# Tuning a nanobody against a Pseudomonadota integrase

A phenylalanine projects from a helix of the target, an integrase from Pseudomonadota, amid leucines, a tryptophan and charged side chains. The binder facing this site is a 123-residue nanobody.

Target sequence: MIRFGPHIRLTRRETERFKLITDLEPVGIRTLADLDAYIAQCKAHYWGVSRDTQFLHWLIDREYQKCRSAA

Starting nanobody: EVQLVESGGGLVQPGRSLTLSCAASGFTVSLYAMGWYRQAPGKQRELVAAIDQEDIWYADSVKGRFTISRDNAKNSIYLQMNSLRPEDTALYYCAKFRGGYNYDDDGNLGDYWGQGTQVTVSS

In silico complex, binder last:
Amino acid sequence: MIRFGPHIRLTRRETERFKLITDLEPVGIRTLADLDAYIAQCKAHYWGVSRDTQFLHWLIDREYQKCRSAA
Amino acid sequence: EVQLVESGGGLVQPGRSLTLSCAASGFTVSLYAMGWYRQAPGKQRELVAAIDQEDIWYADSVKGRFTISRDNAKNSIYLQMNSLRPEDTALYYCAKFRGGYNYDDDGNLGDYWGQGTQVTVSS
């Protein structure tokens, strides 16, 4: 992700990756708080305790960490 | 046409090892999340390992014993199963995941499946 002082912008690759994984487009992501809210929305949408849901949540968290590391 | 062909199953004693193979055709394995599921008699199909790009995930019940890998040149994935236990007895399926996250009728993320290969761990 790209940082501009207190603001952020997801790259096109990051946006497409999140949309691919979650089927929920990240829209209006301008701060880390916006990104955190988007992550929470995705996990709330895919709730449950099955192994498939555990993997999905884990993969979402992995992509979030990759975005944080690329800053 | 997407096809997934599992092989390498068999009857083995507890503590032994098996390697499962999955040959894919009709798509490129490195472009999708791929996984191994298993289904024991009377139980639901459950994900045991998945690979997506460089990211590898294991269910807790198999972590440290099973290893998923991918060979892009052979368009294949593998499951190395060590220290096998009777509770690992199941029909093992290779799966290609969707580009989007849509559960099937049984609550699984898999899009396409192979016919499965039987693993039986018994004395």
């Amino acid at each position: 992700m790209i940082r501009f002082g207190p603001h952020i912008r997801l790259t096109r690759r990051e946006t497409e990756r999140f949309k691919l994984i979650t089927d929920l487009e990240p829209v209006g992501i301008r701060t880390l708080a916006d990104l955190d809210a988007y992550i929470a929305q995705c996990k709330a949408h895919y709730w449950g305790v099955s192994r498939d849901t555990q993997f999905l949540h884990w993969l979402i968290d992995r992509e979030y960490q990759k975005c944080r590391s690329a800053a | 046409e997407v096809q997934l062909v599992e092989s390498g199953g068999g009857l083995v004693q507890p503590g032994r090892s098996l390697t499962l193979s999955c040959a894919a055709s009709g798509f490129t394995v490195s472009l999708y999340a791929m996984g191994w599921y298993r289904q024991a008699p009377g139980k639901q199909r459950e994900l045991v390992a998945a690979i997506d790009q460089e990211d590898i995930w294991y269910a807790d019940s198999v972590k440290g014993r099973f290893t998923i890998s991918r060979d892009n040149a052979k368009n294949s994935i593998y499951l190395q199963m060590n220290s096998l236990r009777p509770e690992d007895t199941a029909l093992y399926y290779c799966a290609k995941f969707r580009g989007g996250y849509n559960y099937d009728d049984d609550g699984n993320l898999g899009d396409y499946w192979g016919q499965g290969t039987q693993v039986t761990v018994s004395s």

Every structure and outcome here is a computed prediction, with nothing measured in a laboratory. Numbering runs sequentially along each chain and follows no antibody scheme.

In the starting model, binder Leu47, Ala50, Trp57 and Phe97 surround that phenylalanine, target Phe55. The framework meets target Arg51 and Asp52, CDR2 reaches target Arg17, Arg62 and Lys66, and CDR3 lies by target Ile21 and Tyr46. Each round mutates the running best, initially the starting nanobody, and is judged against it. All mutations are in the binder.

## Round 1: Tyr101Phe

Is the Tyr101Phe variant predicted to bind more tightly than the running best?

Result: No, less tightly. In CDR3, Tyr101 rests against target Ile21, Leu56 and Leu59, and its backbone hydrogen-bonds to target Tyr46. Phenylalanine lacks only the hydroxyl, yet the variant cannot be placed reliably, which suggests that polarity on this ring matters.

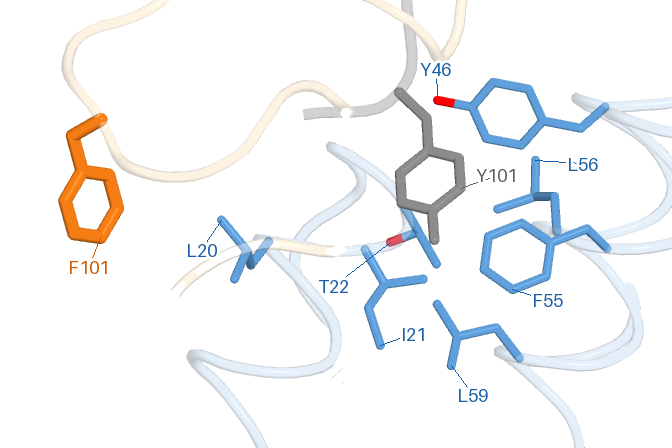
Tyr101Phe laid onto the earlier pose near target Ile21, Tyr46 and Leu56, with the old side chain gray, the new one orange and target residues blue. In every panel, a dashed line is a polar contact in that particular model; the discussion ignores those that don't recur across predictions.

## Round 2: Leu109Tyr

What does Leu109Tyr do to predicted target engagement?

Result: It probably weakens it. CDR3's Leu109 lies against target Asp52 and makes a backbone hydrogen bond to it. The variant has no dependable pose, perhaps because the ring is too bulky here.

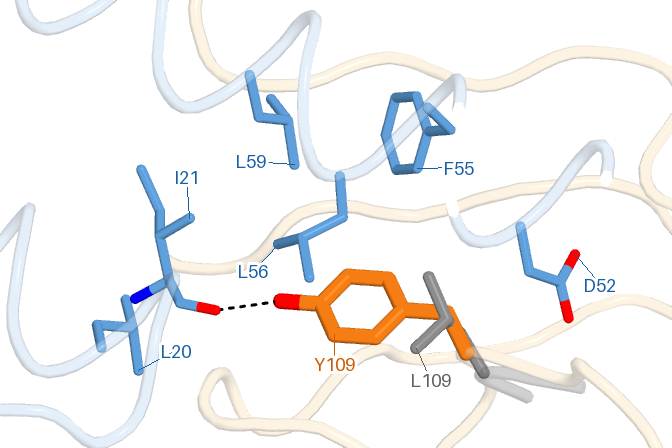
Leu109Tyr beside target Asp52, Phe55 and Leu56.

## Round 3: Tyr101Ile

If built, would the Tyr101Ile variant be expected to outbind the running best?

Result: Probably not; it would fall short. Isoleucine might seem suited to target Ile21, Leu56 and Leu59, but no convincing complex forms. Hydrophobicity alone is apparently insufficient at binder position 101.

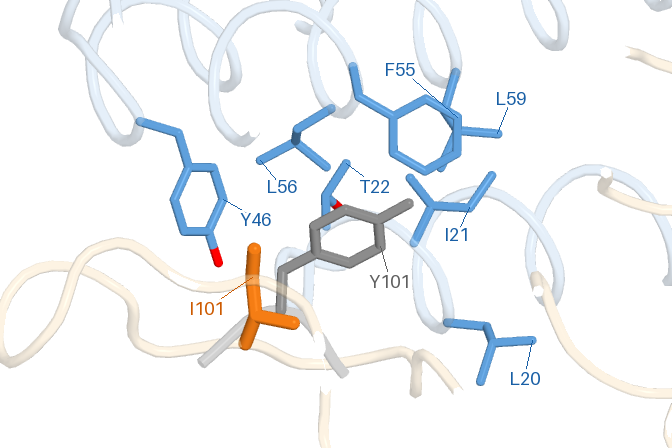
Tyr101Ile among target Ile21, Tyr46, Leu56 and Leu59.

## Round 4: Asp55Ile + Leu109Val

Does Asp55Ile + Leu109Val tighten modelled binding?

Result: No, it loosens it greatly. CDR2's Asp55 touches target Trp58 and forms salt bridges with target Arg62 and Lys66, which isoleucine cannot make. Valine shortens the side chain facing target Asp52. The variant's placement is uncertain, and neither mutation can be blamed alone.

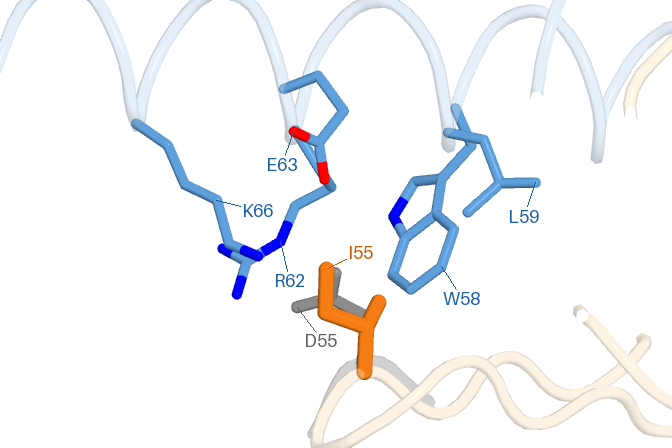
Asp55Ile near target Trp58, Arg62 and Lys66.

## Round 5: Tyr103Arg

What consequence would you predict for engagement from Tyr103Arg?

Result: Probably stronger engagement, and the mutation is carried forward. CDR3's Tyr103 hydrogen-bonds to target Thr53, whereas arginine lies against target Trp47. Binder Tyr101 takes over the Thr53 bond and leaves target Ile21, which gains a backbone-to-backbone hydrogen bond with binder Gly100. Binder Gln53 also meets target Arg17. The benefit may come from this wider rearrangement.

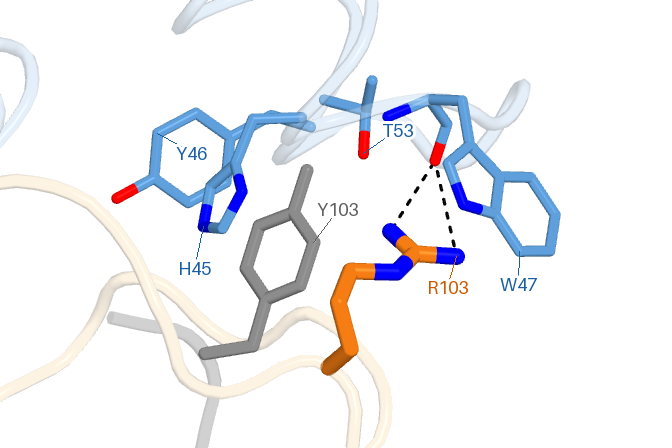
Tyr103Arg near target Trp47 and Thr53, with the old binder laid onto the new pose.

## Round 6: Gly107Glu

Would a Gly107Glu variant beat the running best in predicted binding?

Result: Probably not; it would fall far short. CDR3's Gly107 only grazes target Ser50 and Asp52, and with glutamate no reliable pose emerges. The loop may need glycine's flexibility, or target Asp52 may repel the added acid.

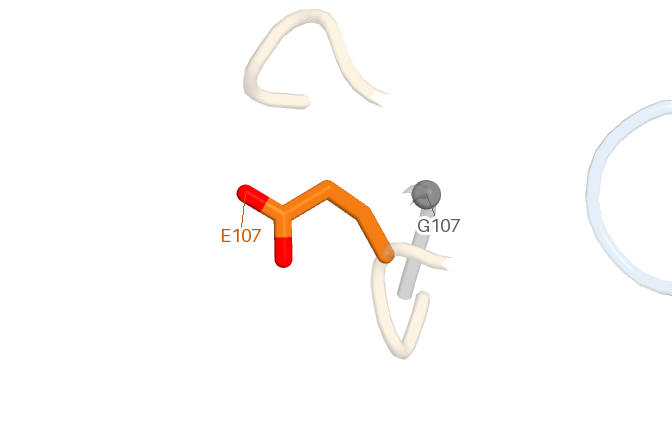
Gly107Glu, with no target residue close enough to be drawn.

## Round 7: Leu109Ile

Is the Leu109Ile variant computed to bind more tightly?

Result: No, less tightly. Isoleucine keeps leucine's backbone bond to target Asp52 and its packing against target Asp52 and Leu56, even adding target Phe55. These contacts do not explain the loss, though branching next to the backbone may suit the loop poorly.

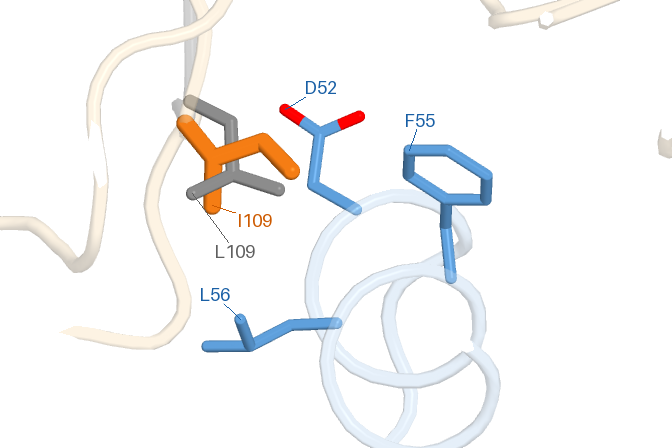
Leu109Ile against target Asp52, Phe55 and Leu56.

## Round 8: Gly100Ala

How is Gly100Ala expected to affect engagement?

Result: It probably weakens it. CDR3's Gly100 bonds backbone to backbone with target Ile21, while alanine merely brushes target Leu20 and Ile21. Binder Tyr101 also loses its packing against target Tyr46 and its bond to target Thr53. Even a methyl group seems to obstruct this close approach.

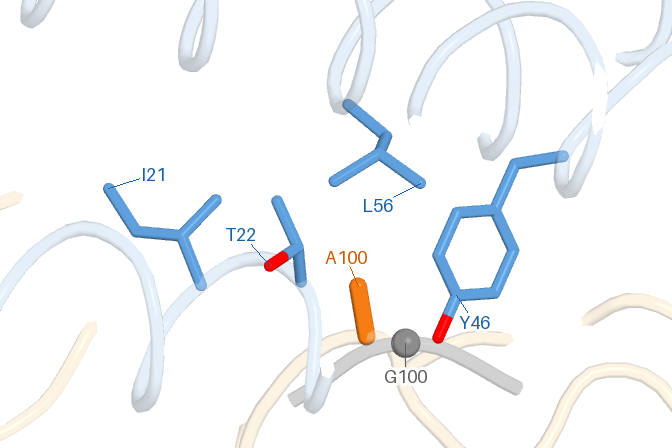
Gly100Ala near target Ile21, Thr22 and Tyr46.

## Round 9: Gly100Asp + Gly110His

If made, should Gly100Asp + Gly110His be expected to outbind the running best?

Result: Probably not; it would trail badly. Both CDR3 glycines gain side chains, one at the backbone bond to target Ile21 and the other at a glancing contact with target Asp52. No trustworthy pose results. Round 8 makes position 100 a suspect, but the effects are not separated.

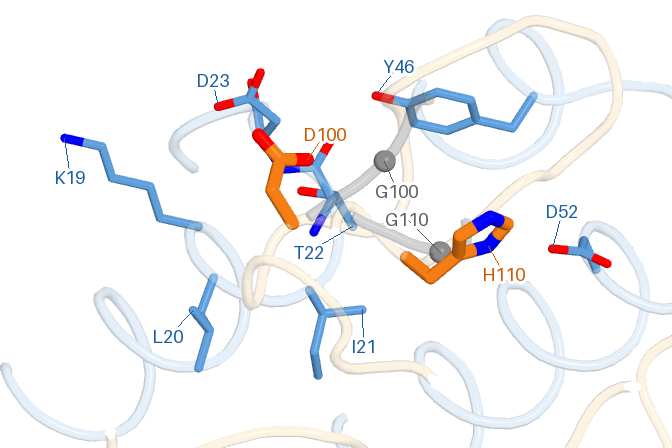
Gly100Asp + Gly110His laid onto the earlier pose near target Ile21, Asp23 and Asp52.

## Round 10: Arg103Gln

Does the Arg103Gln variant bind more tightly in the prediction?

Result: No, less tightly. Binder Arg103 leans on target Trp47, and with glutamine the complex becomes uncertain. Glutamine may pack less well at this edge of the site.

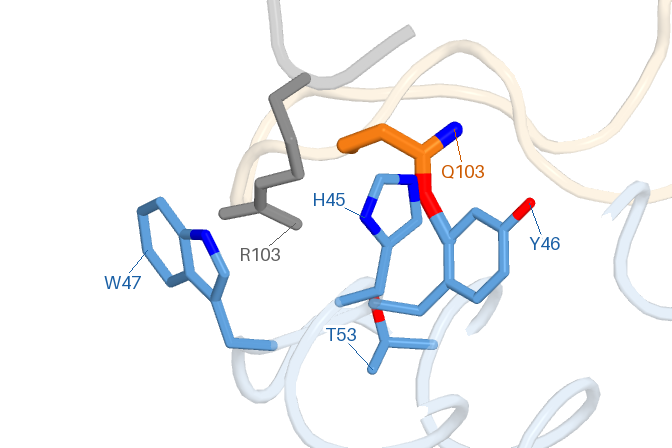
Arg103Gln beside target His45, Tyr46 and Trp47.

## Round 11: Leu109Thr

What is the predicted consequence of Leu109Thr for engagement?

Result: Probably much weaker engagement. Leucine fits against target Asp52 and Leu56, whereas the threonine variant finds no credible placement. Shorter, polar and branched near the backbone, threonine plausibly offers neither leucine's shape nor its hydrophobic surface.

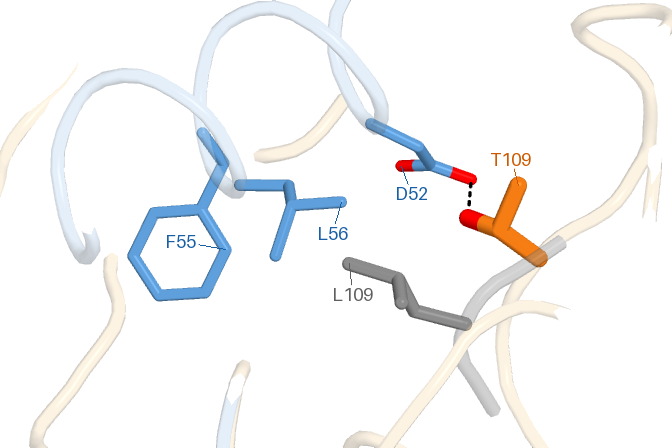
Leu109Thr near target Asp52, Phe55 and Leu56.

## Round 12: Gln53Asp

Would a Gln53Asp variant surpass the running best in modelled binding?

Result: Probably not; it would fall short. CDR2's Gln53 touches target Arg17 and hydrogen-bonds to target Lys66. An acid looks complementary, but aspartate holds no steady contact, perhaps for lack of reach. The pose shifts, and binder Gly100 loses its bond to target Ile21.

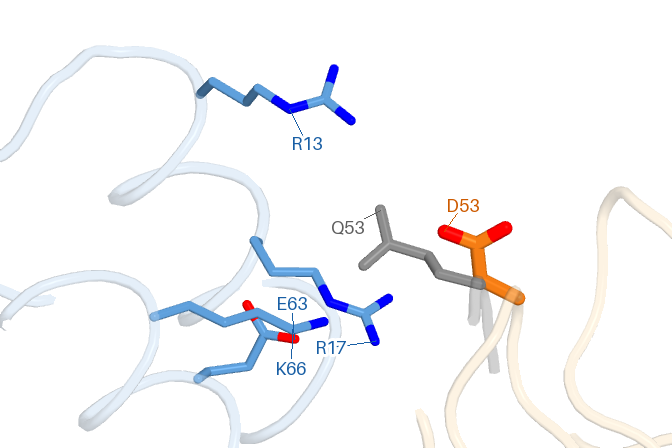
Gln53Asp near target Arg17, Glu63 and Lys66.

## Round 13: Ile56Pro + Tyr101His

Is the Ile56Pro + Tyr101His variant predicted to bind more tightly?

Result: Yes, far more tightly, and both mutations are kept. CDR2 position 56 only skims target Trp58, before and after. Binder His101 makes a backbone hydrogen bond to target Tyr46, replacing tyrosine's contacts with target Tyr46, Thr53 and Leu56. An unfavorable approach between binder Asp55 and target Glu63 also disappears. Proline may stiffen CDR2, and a smaller polar ring may suit CDR3, but neither earns the credit alone.

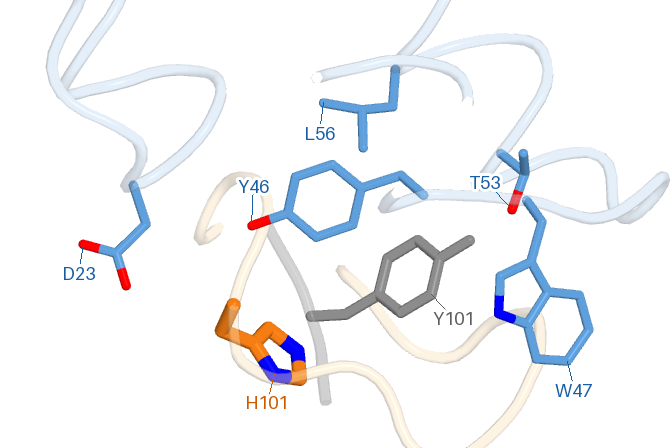
Tyr101His among target Tyr46, Thr53 and Leu56.

## Round 14: Asp106Ser

What does Asp106Ser do to computed engagement?

Result: Probably little or nothing, so Asp106 stays. This CDR3 aspartate hydrogen-bonds to target Ser50 and Thr53 and to the backbone of target Val49 and Ser50. Serine scarcely reaches the target, although binder Gly100 gains a backbone bond to target Tyr46. The contacts do not readily explain why losing this network costs so little.

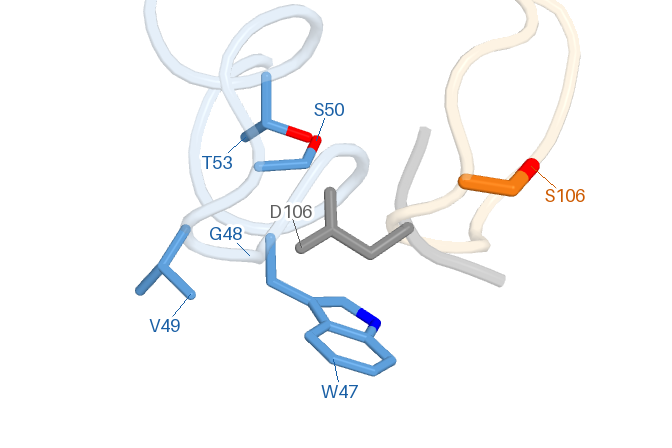
Asp106Ser beside target Gly48, Val49, Ser50 and Thr53.

## Round 15: Phe97Leu

If built, would the Phe97Leu variant be expected to outbind the running best?

Result: Most likely, yes, and it becomes the running best. CDR3's Phe97 contacts target Phe55, Leu56 and Leu59, of which leucine keeps only Phe55. Binder Leu109 leaves target Leu56, while binder Asp52 gains a backbone bond to target Arg62. A smaller side chain may let the surfaces settle together better.

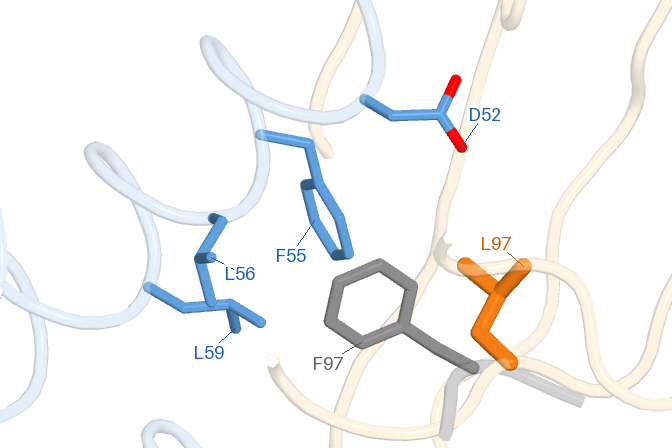
Phe97Leu facing target Phe55, Leu56 and Leu59.

## Round 16: Gln53Trp + Asp55Gly

Does Gln53Trp + Asp55Gly tighten predicted binding?

Result: No, it loosens it sharply. Tryptophan trades glutamine's bond to target Lys66 for packing against target Arg17 and Leu20. Glycine gives up aspartate's contact with target Trp58 and its salt bridges to target Arg62 and Lys66. Binder Glu54 pairs with that lysine instead but nears target Glu63, and binder Asp52 loses contacts with target Arg17, Leu59 and Arg62. Together the mutations appear to disrupt CDR2's charge pairing.

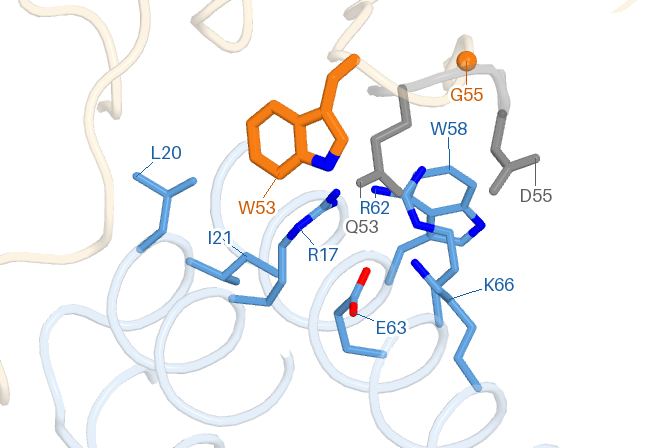
Gln53Trp + Asp55Gly near target Arg17, Leu20, Arg62 and Lys66.

## Round 17: Gln53Ser + Trp57Leu

What would you predict for engagement with Gln53Ser + Trp57Leu?

Result: Probably far weaker engagement. CDR2's Trp57 spans target Arg51, Phe55 and Trp58, a surface leucine is unlikely to cover, and serine may not reach target Lys66 as glutamine does. The variant has no reliable pose, and either mutation could be responsible.

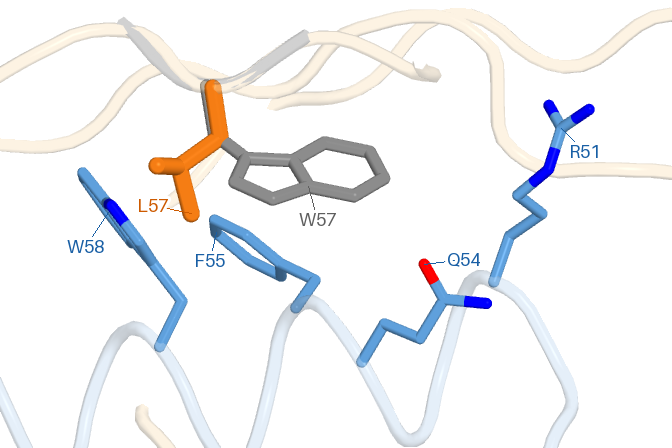
Trp57Leu laid onto the earlier pose beside target Arg51, Phe55 and Trp58.

## Round 18: Asp55Gln + Arg103Thr

Would Asp55Gln + Arg103Thr beat the running best in computed binding?

Result: Probably not; they would be about even, and neither mutation is kept. Glutamine preserves packing against target Trp58 and Arg62, with a hydrogen bond to that arginine replacing the salt bridges. Threonine touches target His45, as binder Arg103 does by now. With packing retained, the two charges seem dispensable, at least when removed together.

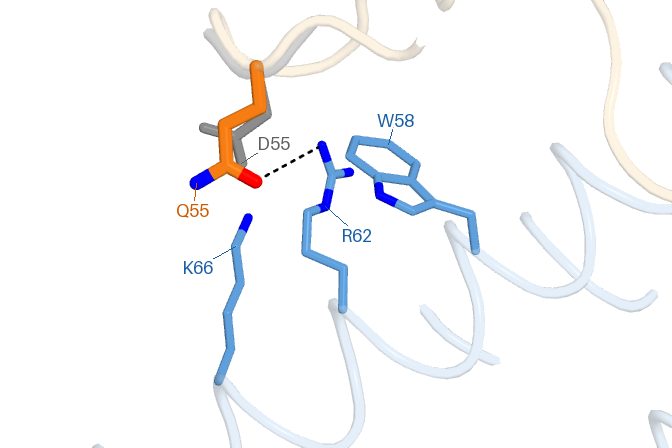
Asp55Gln beside target Trp58, Arg62 and Lys66.

## Round 19: Asp52Glu

Is the Asp52Glu variant expected to bind more tightly?

Result: Yes, more tightly, and the mutation is kept. Either acid at this CDR2 position forms salt bridges with target Arg17 and Arg62, touches target Leu59 and sits near target Glu63. Glutamate keeps the backbone bond to target Arg62 but no longer packs against it. The contacts do not explain the gain, though extra length may improve salt-bridge geometry.

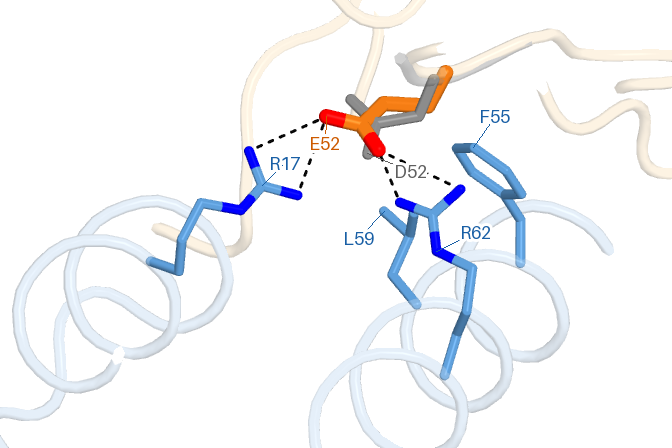
Asp52Glu among target Arg17, Leu59 and Arg62.

## Asp52Glu + Ile56Pro + Phe97Leu + Tyr101His + Tyr103Arg

The best design overall carries these five mutations and is predicted to bind far better than the start, with a confidently modelled interface.

Final nanobody: EVQLVESGGGLVQPGRSLTLSCAASGFTVSLYAMGWYRQAPGKQRELVAAIEQEDPWYADSVKGRFTISRDNAKNSIYLQMNSLRPEDTALYYCAKLRGGHNRDDDGNLGDYWGQGTQVTVSS

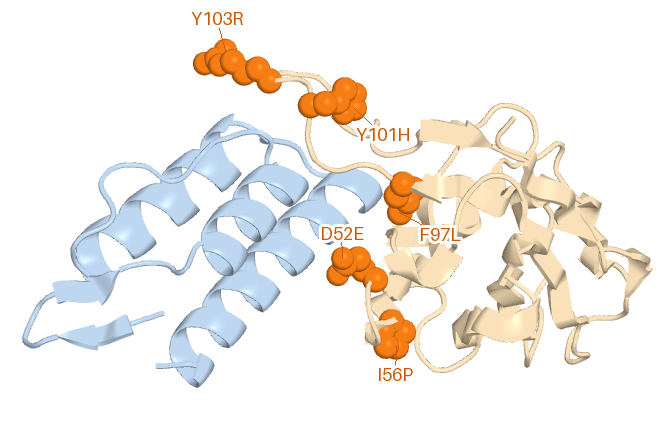
The whole final complex, with the target pale blue, the binder pale orange and side chains that differ from the start as orange spheres.

## What this target wants from a binder

The predictions favor a hydrophobic cradle for target Phe55, formed by binder Ala33, Leu47, Ala50, Trp57 and Leu97. Leucine outperforms phenylalanine at 97, and Trp57 looks worth keeping, although it is only replaced alongside another mutation. Framework Tyr37 meets target Asp52, while framework Glu46 and Ser61 meet target Arg51; no round tests these three.

Facing target Arg17, Arg62 and Lys66, the favored CDR2 has glutamate at 52, glutamine at 53 and a polar side chain at 55 that also packs against target Trp58. In CDR3, the predictions favor glycine at 100 and 107, leucine at 109, and a residue such as arginine at 103 that rests on target His45 or Trp47. Binder position 101 does best with a polar ring, especially histidine accompanied by Pro56, while 106 tolerates serine.

The predictions argue against adding side chains at binder Gly100 or Gly107, placing purely hydrophobic residues at 101, exchanging Leu109 for aromatic or beta-branched residues, and shortening Gln53 to aspartate. They also caution against judging by contacts alone, since a variant can touch more of the target and still rank lower.